# Reading a nanobody interface, mutant by mutant

Our target is a glyoxalase/bleomycin resistance protein/dihydroxybiphenyl dioxygenase from Trichococcus, or possibly one domain of it. The site spans strands, loops and helical turns, with several phenylalanines among polar and charged residues.

The target sequence: MTTANIMLYVDKVEENADFWKKYLDFKETERFDFGDSISIVLAVSPTCNLQLFNIDFIKKNSPEVAAHKPSLLFDVANFDELHEHFTKDDHPVGDIMMVGDARTFNFPDVDGNYYAVREAKE

The starting binder, a nanobody of 118 residues: QVQLQESGGGLVQAGGSLRLSCTTSGFTEGIIFISWFRQAPGEEREFVGRISVGDGDTRYADSVKGRFTISRDNAKNTFYLQMNSLKTEDTAVYYCAAQTMYRKDYYWGQGTQVTVSS

The predicted pose of the binder on its target:
């Protein structure tokens, strides 16, 4: 079984991890301790993970990938609940829009990087 | 295939010196840290020290500070543990270990025996 690991390079690793846990209910499964820096792994699904690294740590140790930002779209079942959760917390969130035949909105993480949510069918 | 190979172990008198070597090969992702650990019979593996490959910063366990020095070959792939003022309690199997960015677990060498006689 193939597993995908998506690297997110962020300013505030723990704050960003808390964000994903809070809104997308991702589960923390591992922490890497490099002494001066940490990395946190969040399970998105059984076969997909986000791994958060501090951007300065990446610039120092693997500078060739430091500018890479993944474009992520999450299909979620709790679409309206999630949009309302962002709104109630006064977290920035885009208006619900139709893209093709599916409802979609975007949102920024703690660092201001934007991602998209699409309503899962069924 | 990732490999770490220690060498330079042996028998040495207390107060003496010994230099261990760790040669690395097969790493497709960059090594961030090279660390030395040691394990005496019946004991848990103990951190000795490490070097940051990126900037050369070193860090040592209190029990070896001022006596042990970690360095790197200018040609790269080889790291050294210089052990001075050796004591009988330094007797152990010494392991080098590598940490990379995308894996939590260390990559371990097979170990080299250091025996310090009184």
């Amino acid at each position: 079984m193939t597993t995908a690991n998506i690297m997110l390079y962020v300013d505030k690793v723990e704050e960003n991890a808390d964000f994903w846990k809070k809104y997308l209910d991702f589960k923390e499964t591992e922490r890497f301790d490099f002494g001066d820096s940490i990395s946190i792994v969040l399970a998105v699904s059984p076969t997909c993970n986000l791994q958060l690294f501090n951007i300065d740590f990446i610039k120092k140790n693997s500078p060739e990938v430091a500018a890479h930002k993944p474009s992520l779209l999450f299909d979620v079942a709790n679409f309206d609940e999630l949009h309302e959760h962002f709104t109630k917390d006064d977290h920035p969130v885009g208006d619900i829009m139709m893209v093709g035949d599916a409802r979609t909105f975007n949102f920024p993480d703690v660092d201001g990087n934007y991602y998209a949510v699409r309503e899962a069918k069924e | 295939q990732v490999q770490l190979q220690e060498s330079g172990g042996g028998l040495v008198q207390a107060g003496g010196s010994l230099r261990l070597s760790c040669t690395t090969s097969g790493f497709t992702e960059g090594i961030i840290f090279i660390s030395w650990f040691r394990q005496a019979p019946g004991e848990e593996r103990e951190f000795v020290g490490r070097i940051s490959v990126g900037d050369g910063d070193t860090r040592y366990a209190d029990s070896v500070k001022g006596r042990f020095t970690i360095s790197r070959d200018n040609a790269k792939n080889t790291f050294y543990l210089q052990m001075n003022s050796l004591k009988t309690e330094d007797t152990a199997v010494y392991y080098c270990a590598a940490q990379t960015m995308y894996r939590k677990d260390y990559y371990w060498g097979q170990g080299t025996q250091v025996t310090v006689s009184s």

Numbering runs sequentially along each chain and follows no antibody scheme. Every structure and binding effect here is computed, and none is measured.

All three binding loops of the nanobody, CDR1 to CDR3, touch the site. Each mutant is built from the best design so far, the parent, and compared with it.

## I32Y

How would binding shift if the binder took on I32Y? It is predicted to weaken. In CDR1, Ile32 nestles against target Phe34, Phe57 and Asn61. The tyrosine mutant has no reliable pose, so we can only infer that its ring is too bulky there.

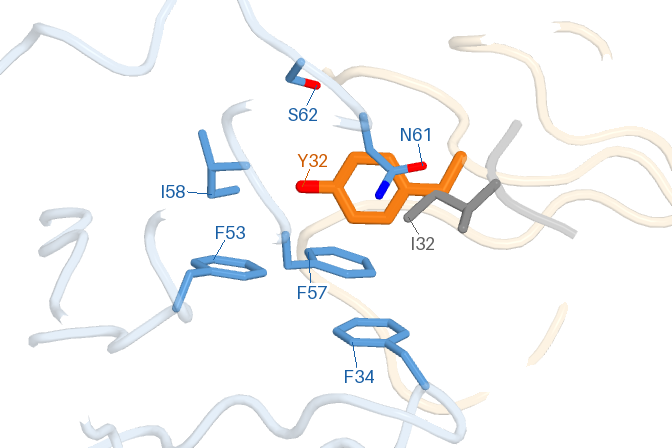
I32Y, with the old side chain gray, the new one orange, and target residues including Phe34, Phe57 and Asn61 blue. Each close-up shows one of several predicted models, with close polar atoms joined by dashes; the description keeps to bonds found in a majority of the models.

## F33V

What is the net effect of F33V? Essentially none is predicted, and we keep the parent. Phe33 of CDR1 leans on target Phe34. The valine mutant cannot be placed with confidence, so contacts do not explain why the ring can be spared.

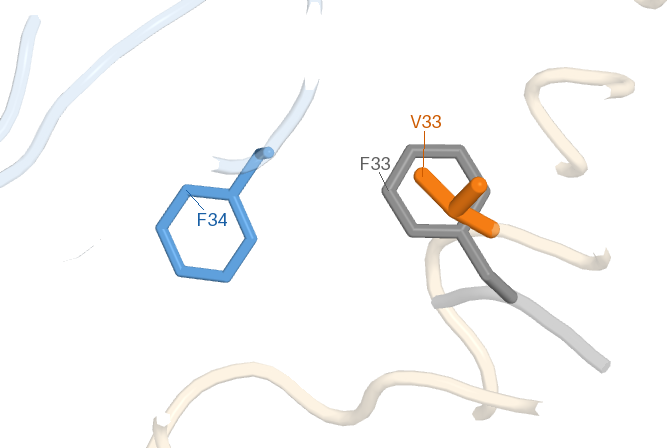
F33V beside target Phe34.

## K104I

Would K104I help or hurt the interaction? We expect it to hurt. Lys104 of CDR3 lies against target Phe32, while isoleucine's contacts are uncertain. Lysine offers a long, flexible hydrocarbon stem, and a shorter, branched side chain may not match its reach.

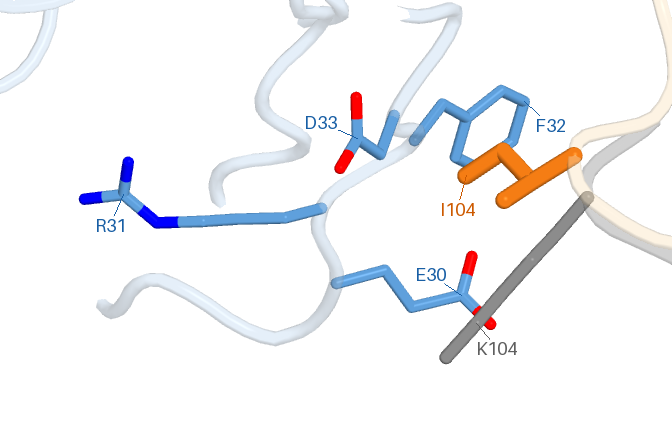
K104I laid onto the parent's pose, near target Glu30, Arg31 and Phe32.

## R50S

How would R50S change the interaction? The prediction is weaker binding. Arg50 of CDR2 hydrogen-bonds to the backbone of target Phe34. The mutant's placement is unclear, but serine is probably too short to span that gap.

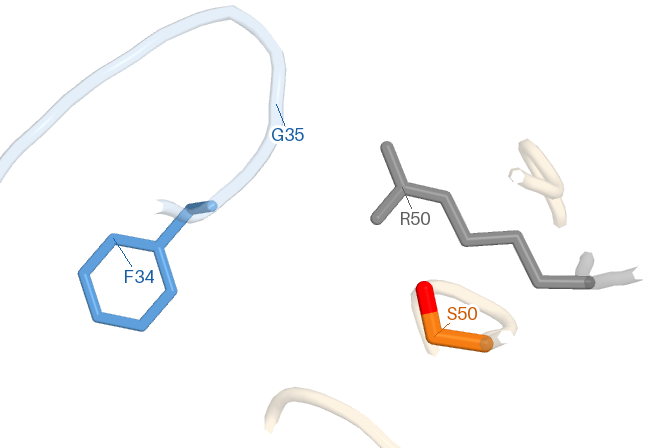
R50S near target Phe34 and Gly35.

## M101L

Which way would binding move with M101L? It is predicted to strengthen, and this mutant becomes the parent. Met101 of CDR3 touches target Phe53, Ile58, Asn61 and Ser62. Leucine keeps the first two and trades the polar pair for Phe57, so its compact shape may suit this hydrophobic patch better. Binder Lys104 also gains contact with target Glu30.

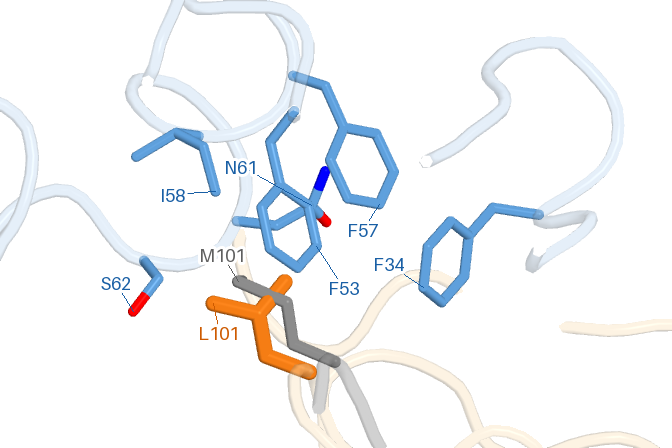
M101L among target Phe53, Phe57 and Ile58.

## K104I with Leu101 in place

What does K104I do, on balance, in this parent? It brings a large predicted loss. Binder Lys104 now rests on target Glu30 and Phe32, and the mutant has no dependable pose. Isoleucine may sacrifice both reach and a positive charge near an acidic residue.

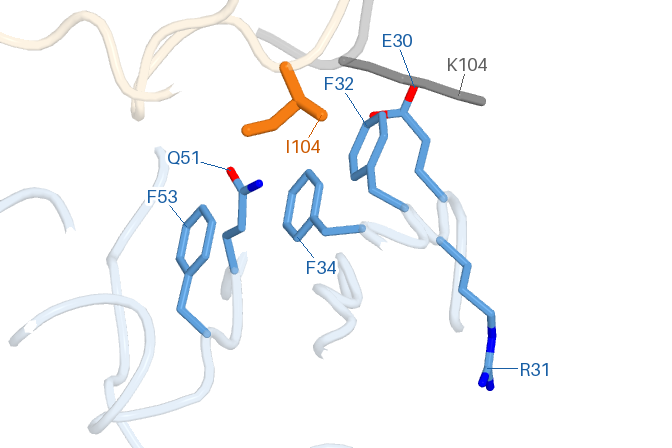
K104I near target Glu30, Phe32 and Gln51.

## I32A/T100E/K104Y

Would I32A/T100E/K104Y help or hurt? It is predicted to hurt badly. The binder gives up the packing side chains of Ile32 and Lys104, and acquires a charge where its Thr100 only grazes target Phe34. With three mutations and no trustworthy pose, we cannot apportion blame.

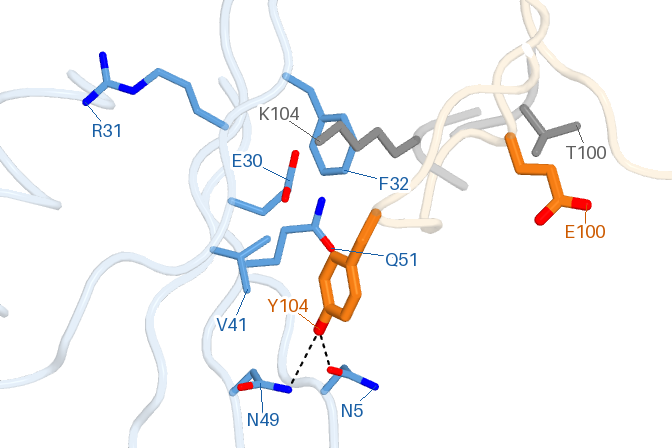
T100E/K104Y with target residues including Glu30, Phe32 and Gln51.

## D57Y

How would D57Y alter the interaction? It weakens the modelled binding. Asp57 of CDR2 forms a salt bridge with target Lys60, whereas tyrosine makes no lasting contact. The missing charge pair is the likely cost.

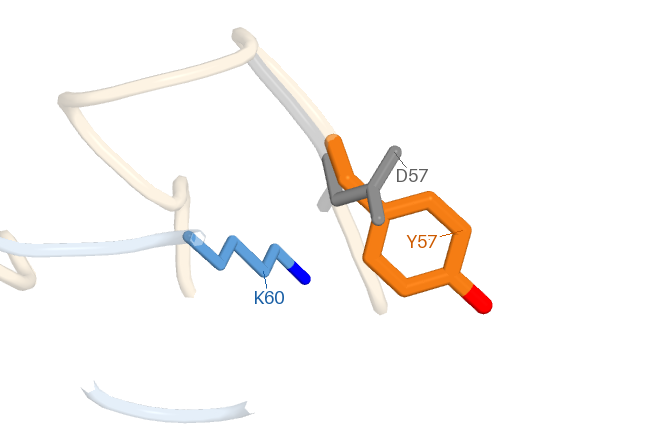
D57Y beside target Lys60.

## Y102E

How would binding respond to Y102E? We expect a sharp drop. Tyr102 of CDR3 sits against target Met7 and Phe53 and hydrogen-bonds to Tyr9. Glutamate's position is uncertain, but a carboxylate is probably a poor substitute for a ring among these neighbors.

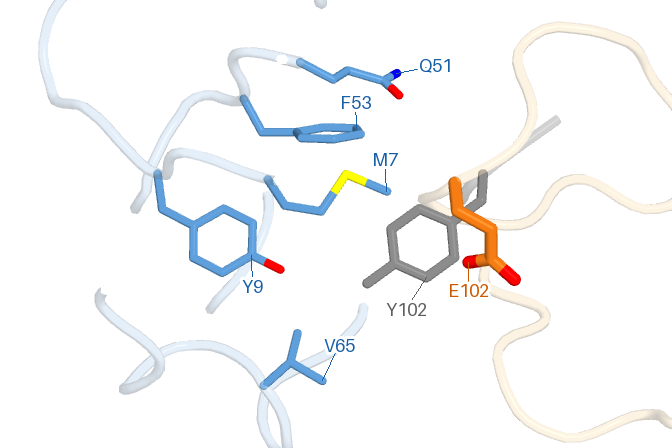
Y102E near target Met7, Tyr9 and Phe53.

## E29Y/I32F/L101I

What is the net effect of E29Y/I32F/L101I? A large loss in computed binding. Glu29 of CDR1 has no stable partner, but binder Ile32 and Leu101 both press on target Phe57. No convincing pose emerges. A ring at binder position 32 may crowd the site, as we suspected for tyrosine, though no mutation is isolated here.

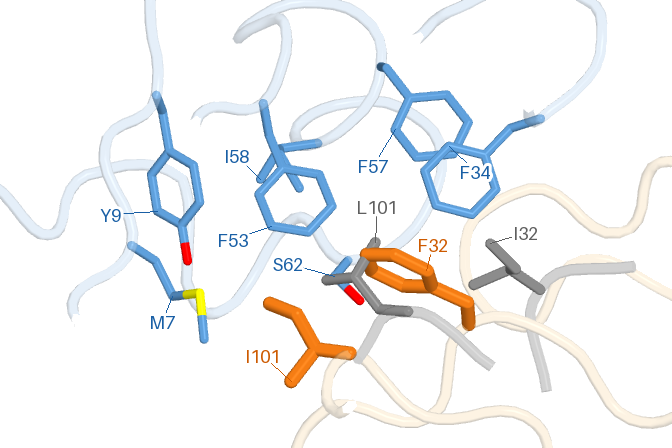
I32F/L101I among target Phe34, Phe53, Phe57 and Ile58.

## L101P

Does L101P help or hurt? It hurts predicted binding severely. Binder Leu101 reaches target Phe53, Phe57 and Ile58, and the mutant cannot be reliably positioned. Proline is shorter and restricts the backbone, so in this parent it may fail to cover that patch.

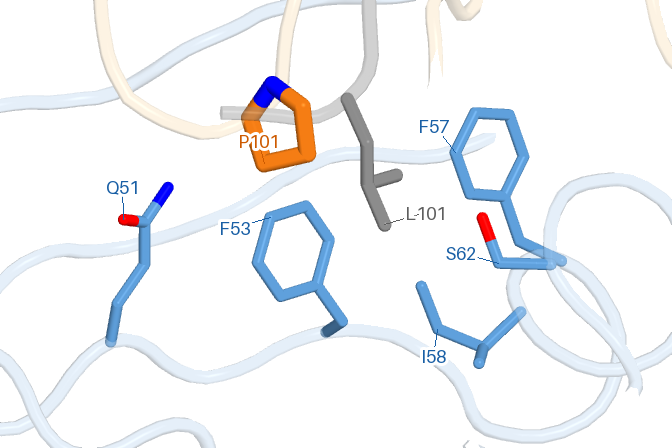
L101P near target Phe53, Phe57 and Ile58.

## I32A

How would I32A alone change the interaction? It is expected to weaken it greatly. The pose is unresolved, but a methyl group probably cannot bridge target Phe34, Phe57 and Asn61 as isoleucine does. This mutation could suffice to explain I32A/T100E/K104Y, though that does not show its companions were harmless.

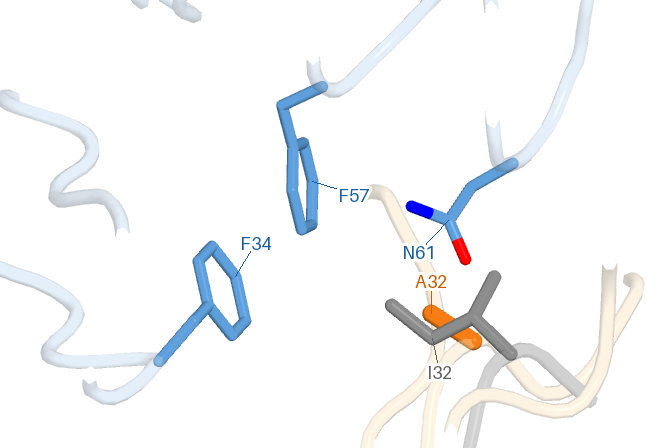
I32A with target Phe34, Phe57 and Asn61.

## I32L/V53S/L101P

How would binding shift with I32L/V53S/L101P? It is predicted to strengthen, and all three mutations pass into the new parent. Binder Leu32 keeps isoleucine's partners. In CDR2, Ser53 brushes target Asn61, where valine had no consistent contact. Binder Pro101 keeps target Phe53, gives up Phe57 and Ile58, and hydrogen-bonds through its backbone to Gln51.

The nanobody also settles differently. Its Glu29 now meets target Val65, and its Gly30 backbone hydrogen-bonds to target Ser62 and Glu64, while its Tyr102 leaves target Phe53. Proline alone fared very poorly, so its effect evidently depends on one or both companions, perhaps through this shifted pose.

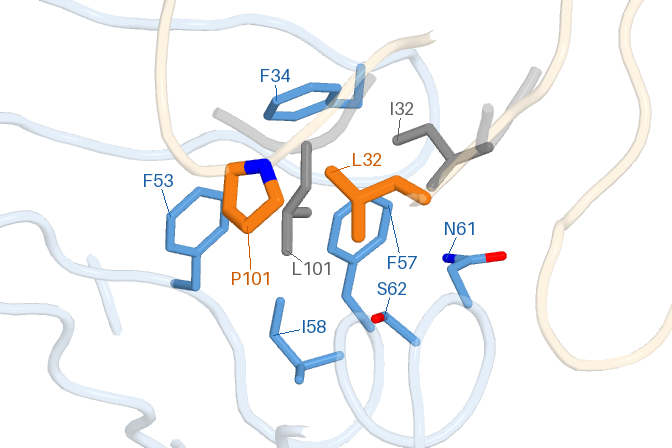
I32L/L101P among target Phe34, Phe53, Phe57 and Asn61.

## S53A

What is the overall effect of S53A? No real change is predicted, and the parent keeps Ser53. Both side chains merely skim target Asn61, which suggests that the hydroxyl contributes little.

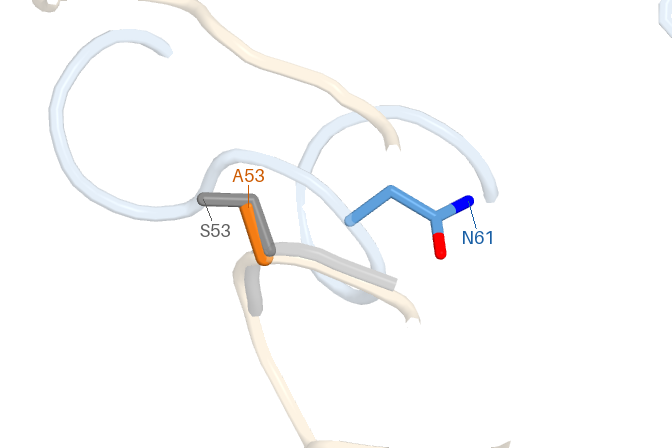
S53A beside target Asn61.

## P101I

Would P101I help or hurt? It is predicted to help greatly, and this mutant becomes the parent. Binder Ile101 loses proline's hydrogen bond to target Gln51, but holds Phe53 and adds Val65. Binder Ser52 gains a hydrogen bond to the backbone of target Lys60, while binder Gly30 loses its bond to target Ser62.

A larger hydrophobic side chain plausibly fills the shifted interface better. Isoleucine also appeared in E29Y/I32F/L101I, so a losing combination need not condemn each of its members.

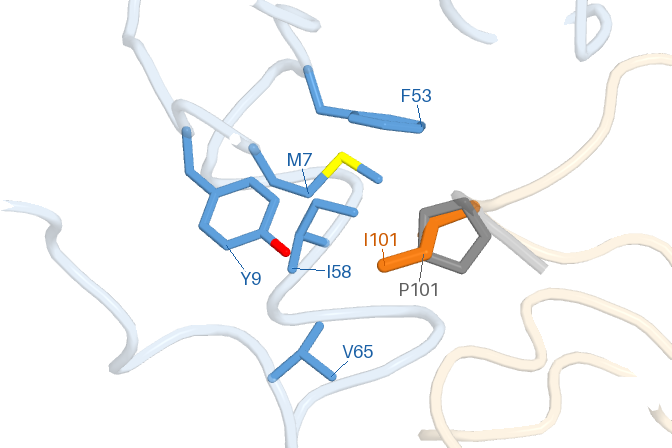
P101I near target Phe53, Ile58 and Val65.

## E29L/S53A/Y106P

How would E29L/S53A/Y106P change the interaction? We expect little difference, so the parent stays. Binder Leu29 retains target Val65 and adds Glu64, binder position 53 still only grazes target Asn61, and neither tyrosine nor proline at CDR3 position 106 holds a contact. An extra contact need not bring a net gain.

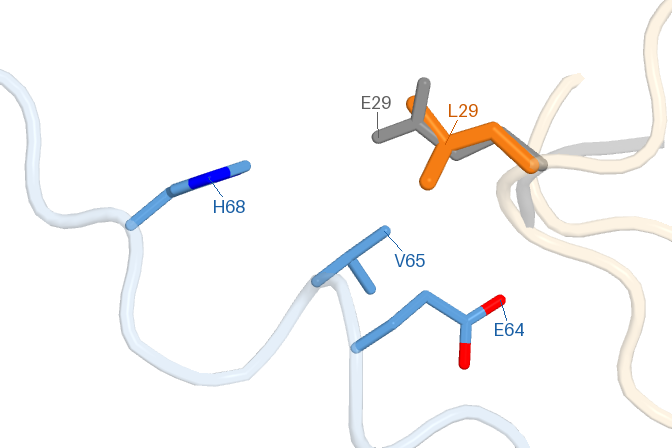
E29L near target Glu64, Val65 and His68.

## L32A

Where would binding go with L32A? It is predicted to fall steeply. Binder Leu32 fits against target Phe34, Phe57 and Asn61, and the mutant has no credible pose. As with I32A, shortening the side chain probably leaves a gap.

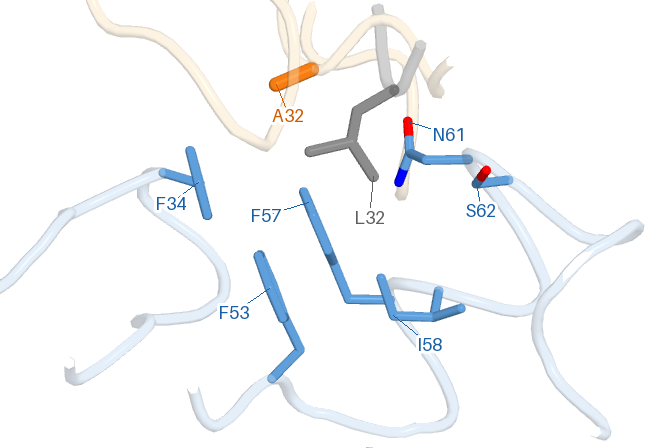
L32A among target Phe34, Phe57 and Asn61.

## G54E/D55E/T100Y

What is the net result of G54E/D55E/T100Y? A large predicted loss. In CDR2, Gly54 and Asp55 pair backbone to backbone with target Asn61 and Lys60, respectively, and Asp55 also packs against that lysine and forms a salt bridge with it. Binder Thr100 scarcely meets target Phe34. Replacing glycine may distort this close approach, but the mutant's pose is uncertain and we cannot separate the three mutations.

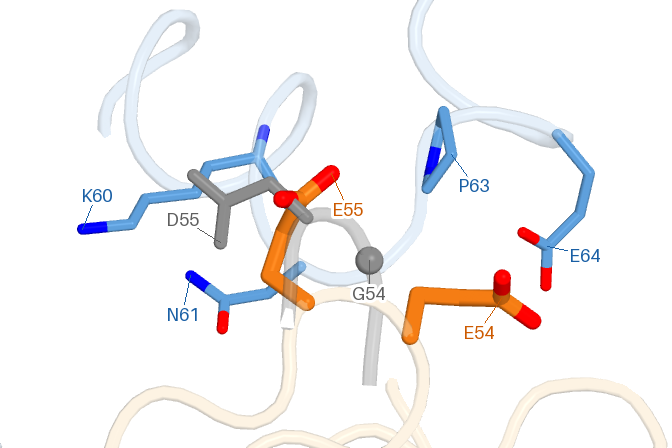
G54E/D55E near target Lys60, Asn61, Pro63 and Glu64.

## What this target wants

The best design overall carries I32L/V53S/M101I relative to the start, and is predicted to bind far better, with a confidently modelled interface.

Its sequence: QVQLQESGGGLVQAGGSLRLSCTTSGFTEGILFISWFRQAPGEEREFVGRISSGDGDTRYADSVKGRFTISRDNAKNTFYLQMNSLKTEDTAVYYCAAQTIYRKDYYWGQGTQVTVSS

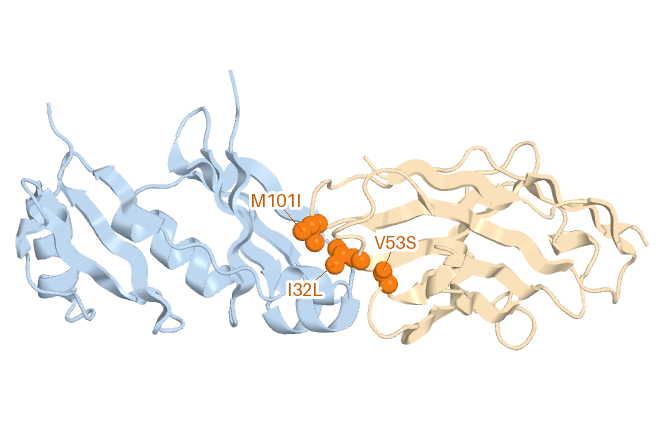
The final complex, with the target pale blue, the binder pale orange and the I32L/V53S/M101I side chains as orange spheres.

The predictions favor medium-sized aliphatic side chains at two binder positions: Leu32 against target Phe34, Phe57 and Asn61, and Ile101 against target Phe53 and Val65. The choice at 101 depends on the surrounding sequence. They also favor keeping the ring of binder Tyr102 on target Met7, and the long chain of binder Lys104 on target Phe32.

Around this core, the modelled interface pairs opposite charges: binder Arg50 and Arg59 with target Asp36, and binder Asp55 and Asp57 with target Lys60. Of these, only Arg50 and Asp57 are tested singly. The backbones of binder Gly30, Ile31 and Gly54 add hydrogen bonds to target Glu64, Ser62 and Asn61.

In the binder, the predictions argue against alanine or tyrosine at 32, serine at 50, tyrosine at 57, glutamate at 102 and isoleucine at 104. Positions 29, 53 and 106 appear more forgiving, as does 33 in the starting design.